The target is an orphan protein from Glaciecola.

Target sequence: MARKTALQTLLETHPNLVHSELCKVTSHVQREEDGWFVNTLLIVKSDVPFIFKRRKKYKNLESSVVNLTYYPEVKEIAGMEFETMKVVRIKVS

Starting nanobody (VHH), numbered sequentially along its chain: DVQLQESGGGLVQAGGSLRLSCAASGSIDSFAIAGWWRQAPGKEREFVARIFRGGTTRLADSVKGRFTISIDSAENTLALQMNRLKPEDTAVYYCFASSIRRYWGQGTQVTVSS

Predicted structure:
């Protein structure tokens, strides 16, 4: 019996998380907001952005293939609601 | 690819109820978002309801209090319970499910007579 990976444990502990592998990044925009670097990824075949924050600049992931662990979230901008995915774990494949 | 198929549409009198179901070829619980849109004759397609993984739901203002969205994990279906139906609810109803890619069903006709 194999021991559970950290990823398996994360997914079991947080049932609202989704994990997707081999996601090709078509665009990576990074903006600084309130002392954080906000990273917005567009993924091939997806029509919602994938977003994560870091205290330091993150390497550009455009054209990279990544594995993503995320959950859906609604952001409100100018009175409009947008579906987004908040990324809690990202690894280059 | 995931296949989605709606059922439960039909003709109903105003004030009546219908329950739509959406069957998925894969696990419906595995999607980040699932939900329903509708399109009435001569109108643009409009949002009806969605459910996020984890259970949070959102309904369009026009259907709040009358419609309920849910997932039946045992049957592997997404459901839309429609109560107190009005003629303006007449439309083709489409289910969708999404994580990276968004998948759509073929639609089911709901007709509400006065």

All structures and outcomes here are computed, so every statement about binding is a prediction from a modelled interface, not a measurement.

## Variant 1: positions 54 and 56

With threonine in place of Gly54 and tyrosine in place of Thr56, both in CDR2, the nanobody ranks better than the starting design. Gly54 only grazes the target's Asn16, whereas threonine packs against Asn16, Tyr71 and Pro72. Thr56 has no steady partner, but tyrosine reaches the target's Val74 and hydrogen bonds to Glu81. Either set of new contacts could explain the gain. Both mutations are kept, and this design becomes the baseline for comparison.

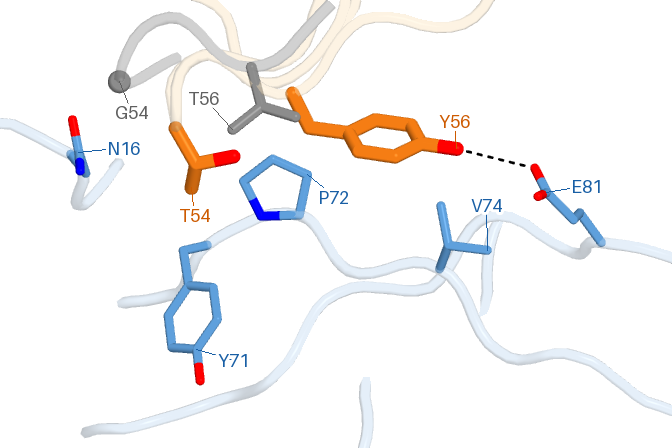
Thr54 and Tyr56 near the target's Asn16, Tyr71, Pro72, Val74 and Glu81, with old side chains gray, new ones orange and target residues blue. These views use one predicted model apiece and draw its polar contacts as dashes; some don't hold up in repeat predictions, and the text doesn't count them.

## Variant 2: position 32

Tyrosine in place of Ala32, in CDR1, ranks far worse than the baseline. The alanine methyl group rests against the target's Pro72 and Met85, and with tyrosine the complex cannot be modelled confidently. A bulky ring probably does not fit this space, so alanine stays.

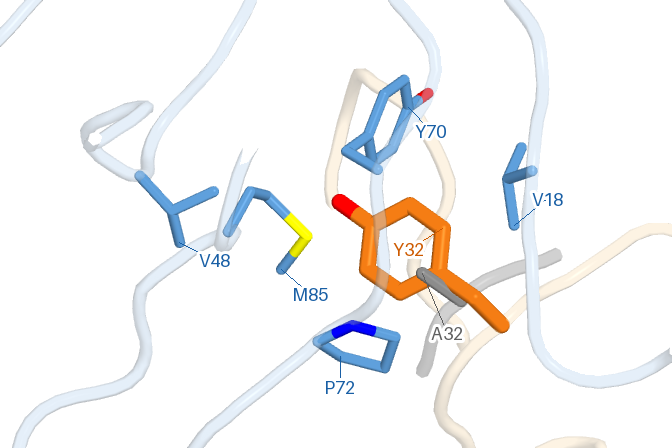
Tyrosine in place of Ala32, near the target's Tyr70, Pro72 and Met85.

## Variant 3: positions 30 and 53

Arginine in place of Ser30 in CDR1, together with lysine in place of Arg53 in CDR2, ranks better. Arg30 merely brushes the target's Val18, as serine does. Lys53 keeps the packing against the target's Asn16 and the hydrogen bond to the Pro15 backbone, gives up Val18, and adds a bond to the Leu17 backbone. Its amino group suits exposed carbonyl oxygens in this loop, though neither mutation can be credited alone. Both enter the baseline.

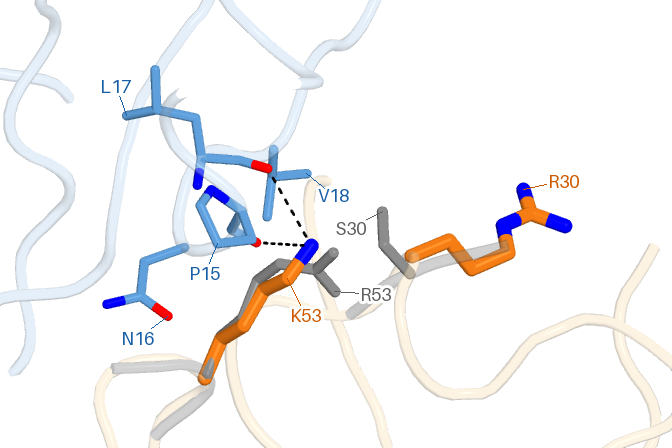
Lysine in place of Arg53 and arginine in place of Ser30, with the target's Pro15, Asn16, Leu17 and Val18.

## Variant 4: positions 54 and 100

A variant with glycine in place of Thr54 and leucine in place of Ile100, in CDR3, ranks far worse and is dropped. Glycine loses the packing against the target's Tyr71 and Pro72, and neighboring CDR2 residues lose contacts with Pro15, Val74 and Glu83. Leucine retains the target's Ser20, Cys23 and Phe50 but no longer meets Ile43. The losses span two binder loops, and both may contribute.

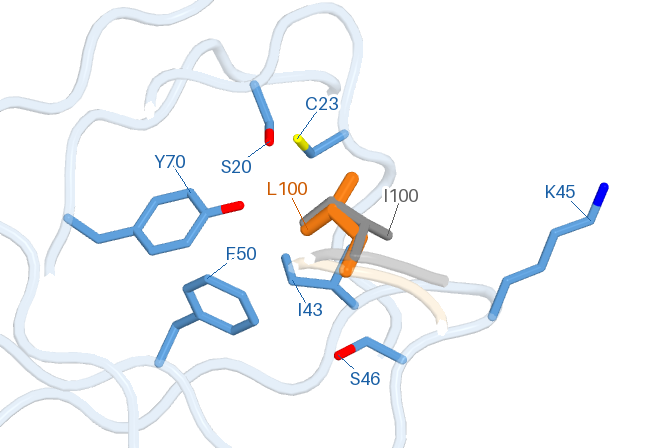
Leucine in place of Ile100, near the target's Ser20, Cys23, Ile43 and Phe50.

## Variant 5: positions 31 and 102

Tyrosine in place of Phe31 in CDR1 and proline in place of Arg102 in CDR3 make the design rank far worse. In the baseline, Phe31 has only glancing contact with the target's Val18, while Arg102 forms salt bridges with Asp47 and Glu83. The variant has no reliable modelled position on the target. Proline removes the charge and restricts the backbone, making it the likelier cause, but neither mutation is kept.

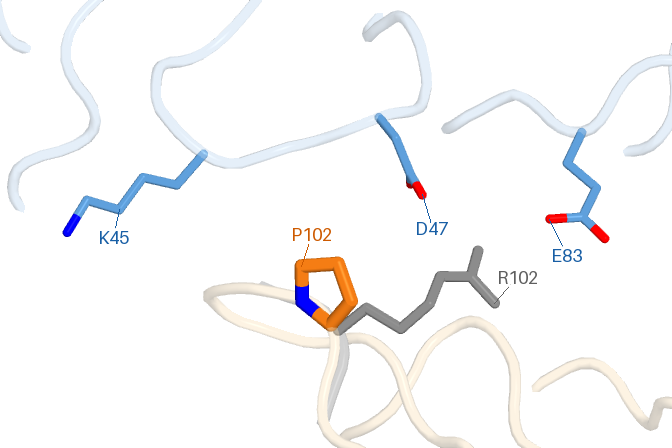
Proline in place of Arg102, overlaid on the baseline pose near the target's Lys45, Asp47 and Glu83.

## Variant 6: positions 50 and 100

With aspartate in place of Arg50, in CDR2, and tyrosine in place of Ile100, the design ranks far worse. Arg50 pairs with the target's Glu81 and Glu83, so aspartate would put a negative charge beside two others. Tyrosine also adds bulk where Ile100 meets a largely nonpolar patch. No trustworthy complex emerges to distinguish these effects, and the baseline stands.

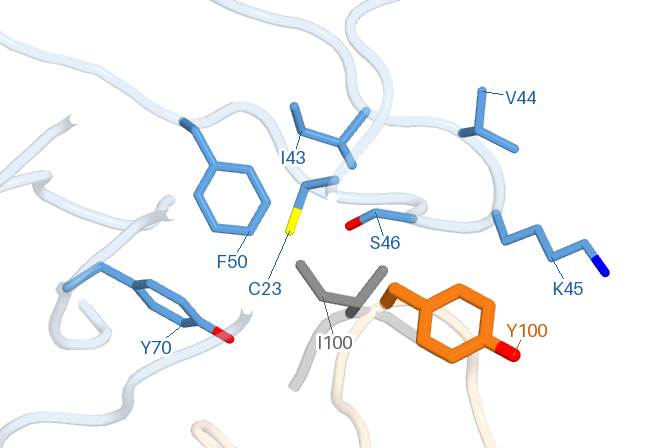
Tyrosine in place of Ile100, overlaid on the baseline pose near the target's Cys23, Ile43, Phe50 and Tyr70.

## Variant 7: positions 50 and 56

Combining tyrosine in place of Arg50 with histidine in place of Tyr56 ranks far worse. Both original residues engage the target's Glu81, with Arg50 also reaching Glu83 and Tyr56 resting on Val74. The variant's placement is too uncertain to give new contacts. Loss of a positive charge beside the acidic strand is a plausible cause, and the pair is discarded.

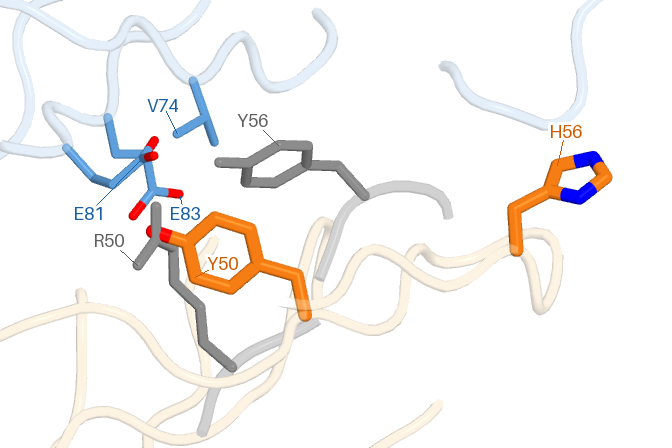
Tyrosine in place of Arg50 and histidine in place of Tyr56, near the target's Val74, Glu81 and Glu83.

## Variant 8: position 100

On its own, leucine in place of Ile100 ranks worse. The backbone hydrogen bond to the target's Ser46 survives, but packing against Ile43 is lost, as is the salt bridge from the binder's Arg102 to Asp47. Since leucine and isoleucine are isomers, the position of the branch appears to matter, and isoleucine stays. The larger drop in variant 4 suggests that removing Thr54 carries its own cost.

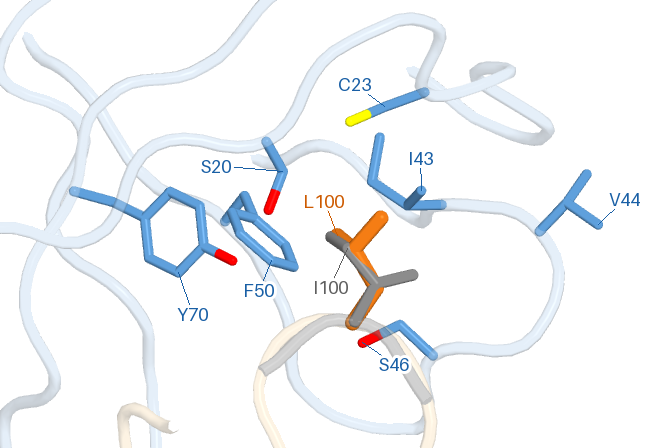
Leucine in place of Ile100, with the target's Cys23, Ile43, Ser46 and Phe50.

## Variant 9: position 102

Asparagine in place of Arg102 ranks far worse and is not retained. Short and neutral, asparagine cannot reproduce arginine's salt bridges to the target's Asp47 and Glu83, and no confident complex is predicted. This single mutation supports the inference from variant 5 that the position needs a long, positive side chain.

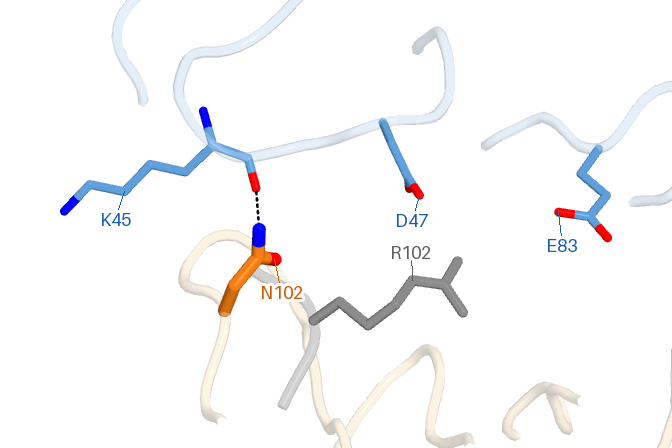
Asparagine in place of Arg102, near the target's Lys45, Asp47 and Glu83.

## Variant 10: positions 56 and 101

Histidine in place of Tyr56 and aspartate in place of Arg101, in CDR3, leave the ranking about the same. Histidine loses the hydrogen bond to the target's Glu81 and only skims Val74. Aspartate still lies against the target's Lys45, without arginine's like charge. Elsewhere, the binder's Thr54 loses Tyr71 and its Ile100 loses the bond to Ser46. Gains and losses may cancel, or all may be small. The baseline is unchanged.

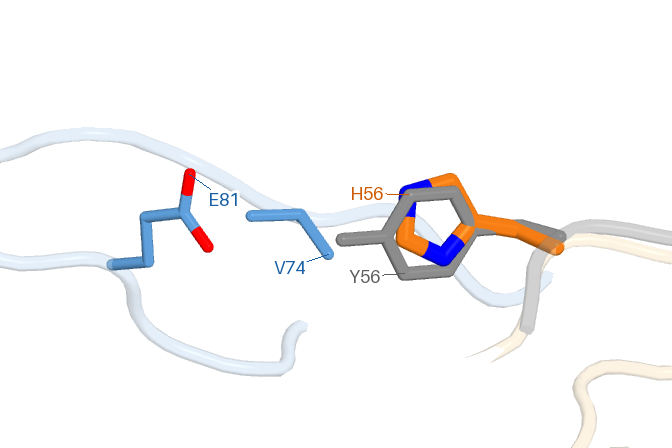
Histidine in place of Tyr56, near the target's Val74 and Glu81.

## Variant 11: positions 52 and 99

Given tryptophan in place of Phe52 in CDR2 and threonine in place of Ser99 in CDR3, the design ranks far worse. Phe52 lies across the target's Pro72, Glu73, Val74 and Glu83, while Ser99 sits at the edge of contact with several target residues, including Phe50, Tyr70 and Met85. Either enlargement could crowd the interface, but the variant gives no dependable structure to show which. Both are set aside.

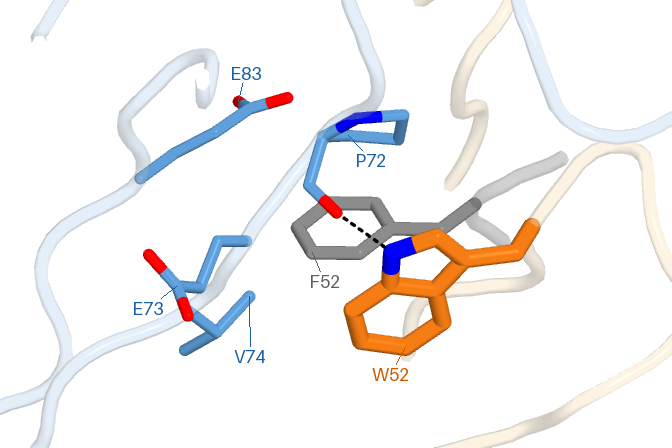
Tryptophan in place of Phe52, near the target's Pro72, Glu73, Val74 and Glu83.

## Variant 12: position 32

Leucine in place of Ala32 ranks far worse. Its nonpolar character should suit alanine's partners on the target, Pro72 and Met85, yet the binder cannot be placed with confidence. Because tyrosine also fails here, size is the likely limit, and alanine remains.

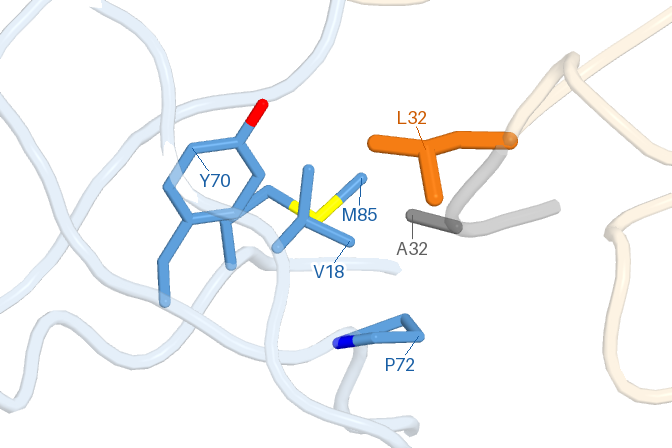
Leucine in place of Ala32, near the target's Val18, Tyr70, Pro72 and Met85.

## Variant 13: position 29

With serine in place of Asp29, in CDR1, the design ranks better. Neither residue has a lasting contact with the target. The binder's Lys53 gains packing against Val18 but loses its bond to the Leu17 backbone, and its Tyr56 loses the bond to Glu81. These shifts do not explain the improvement. Ser29 joins the baseline.

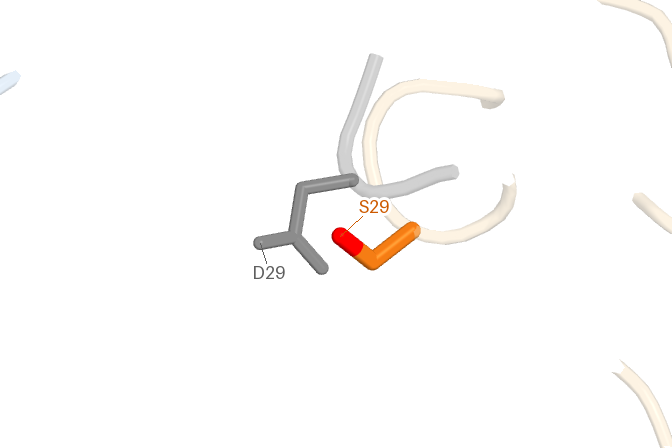
Serine in place of Asp29, with no target residue close enough to draw.

## Variant 14: positions 58 and 100

Lysine in place of Arg58, in CDR2, paired with tyrosine in place of Ile100, ranks worse. Position 58 loses only a faint contact with the target's Glu81. Tyr100 keeps isoleucine's partners, adding packing against the target's Ser46 and a backbone hydrogen bond to Tyr70. However, the binder's Thr54 loses Asn16 and its Arg102 loses Asp47. The ring may gain local contacts at the expense of the wider fit, although it is not tested alone. Neither mutation is kept.

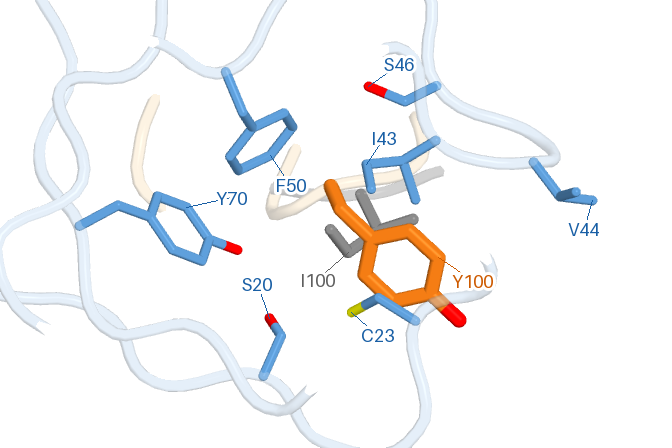
Tyrosine in place of Ile100, with the target's Ile43, Ser46, Phe50 and Tyr70.

## Variant 15: position 100

Putting serine in place of Ile100 makes the design rank worse. Serine hydrogen bonds to the target's Ser20 and makes a backbone bond to Tyr70, but gives up the Ser46 bond and the packing against Cys23, Ile43 and Phe50. Polar contacts apparently cannot make up for leaving this hydrophobic patch uncovered. The baseline keeps isoleucine.

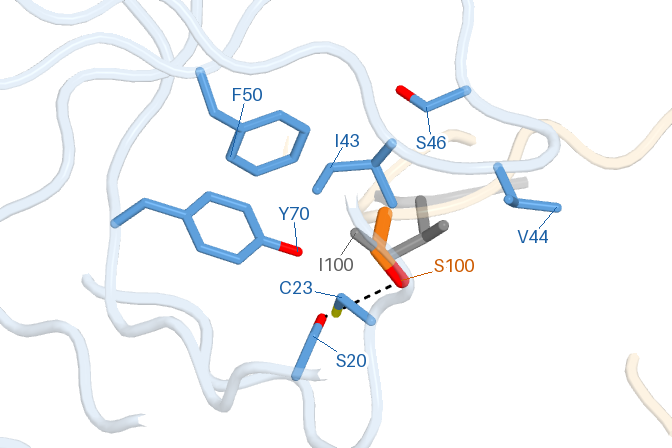
Serine in place of Ile100, near the target's Ser20, Ile43, Phe50 and Tyr70.

## Variant 16: position 101

Glutamine in place of Arg101 ranks about level with the baseline. It packs against the target's Lys45 and removes the close pairing of positive charges. Together with variant 10, this suggests that the repulsion costs little, perhaps because flexible side chains and water soften it. Arg101 stays.

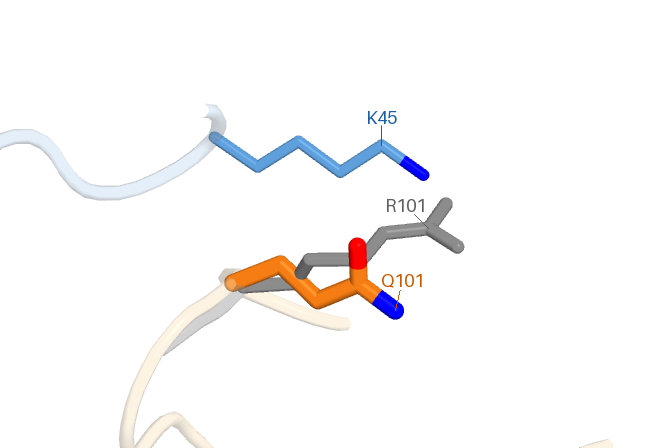
Glutamine in place of Arg101, beside the target's Lys45.

## Variant 17: positions 50 and 54

A design with glutamine in place of Arg50 and lysine in place of Thr54 ranks far worse. Glutamine cannot keep the salt bridge to the target's Glu83, and lysine puts a long, charged chain where threonine fits against Asn16 and Tyr71. With no reliable model of the complex, either could be responsible, and both are dropped.

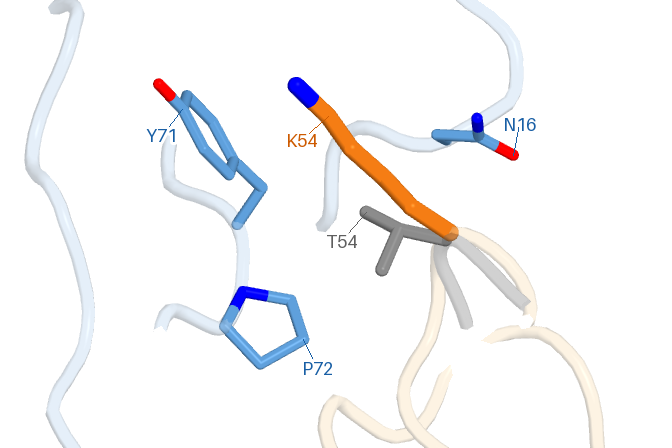
Lysine in place of Thr54, overlaid on the baseline pose near the target's Asn16, Tyr71 and Pro72.

## Variant 18: positions 53 and 100

Valine in place of Lys53, combined with tryptophan in place of Ile100, ranks far worse. Valine may be too short to reach the target's Asn16 and Val18, and tryptophan may overfill the site around Cys23, Ile43 and Phe50. The predicted placement is too uncertain to check either idea, and the baseline holds.

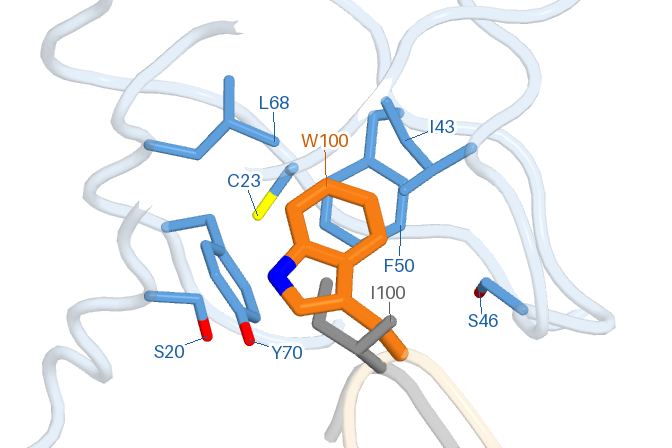
Tryptophan in place of Ile100, overlaid on the baseline pose near the target's Cys23, Ile43, Phe50 and Leu68.

## Variant 19: positions 30 and 50

With glutamate in place of Arg30 and tyrosine in place of Arg50, the variant ranks far worse and is discarded. Position 30 loses only its light contact with the target's Val18. Tyr50 loses the salt bridge to the target's Glu83 and scarcely reaches Val74 and Glu81. The binder's Phe52 and Lys53 also lose some packing, although its Arg102 picks up Glu83 and its Ile33 gains Pro72. Every variant lacking Arg50 ranks far worse, which implicates that residue, but each carries a second mutation.

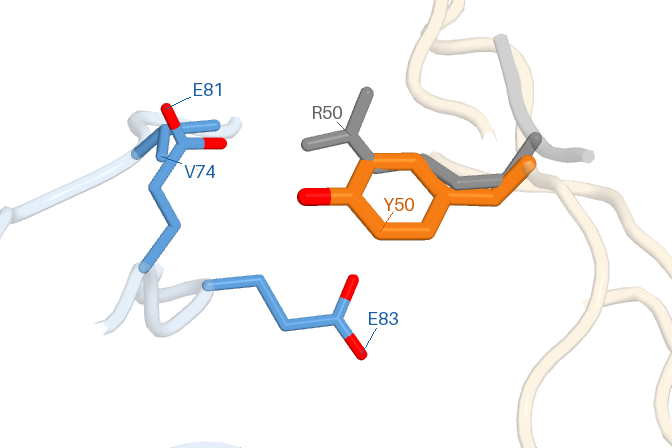
Tyrosine in place of Arg50, near the target's Val74, Glu81 and Glu83.

## The final design

Variant 13 is the best design overall, ranking far better than the start with a confidently predicted interface. It carries Ser29, Arg30, Lys53, Thr54 and Tyr56.

Final sequence: DVQLQESGGGLVQAGGSLRLSCAASGSISRFAIAGWWRQAPGKEREFVARIFKTGYTRLADSVKGRFTISIDSAENTLALQMNRLKPEDTAVYYCFASSIRRYWGQGTQVTVSS

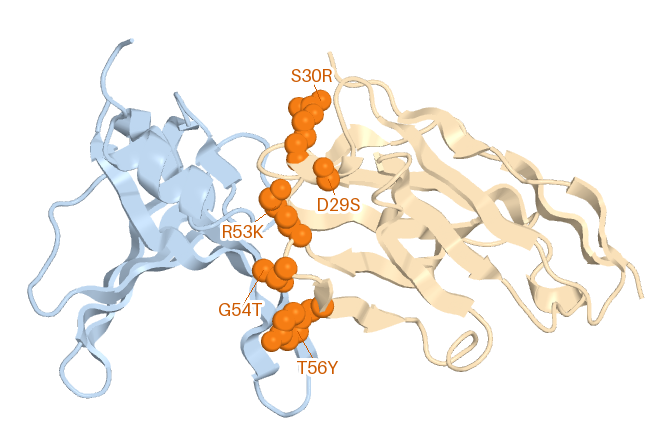
The final complex, with the target pale blue, the binder pale orange and side chains that differ from the start as orange spheres.

## What the target favors

The predictions favor closely fitted nonpolar side chains flanked by positive charges. Isoleucine at binder position 100 covers the target's Cys23, Ile43 and Phe50 and outranks both leucine and serine. The binder's small Ala32 fits against Pro72 and Met85, with Ile33 also on Met85, while its Phe52 lies over the strand from Pro72 to Val74. Arginine is favored at binder positions 50 and 102, facing the target's Glu83 and Asp47, with the more direct evidence at 102.

Around the target's Asn16, the favored designs carry lysine at binder position 53 and a compact threonine at 54, though each arrives with a partner mutation. Ser29 helps without a direct contact, the separate contributions of Arg30 and Tyr56 are unresolved, and position 101 tolerates a change of charge. The predictions argue against enlarging Ala32, removing the charge at 50 or 102, or reshaping Ile100, even when the replacement offers new hydrogen bonds.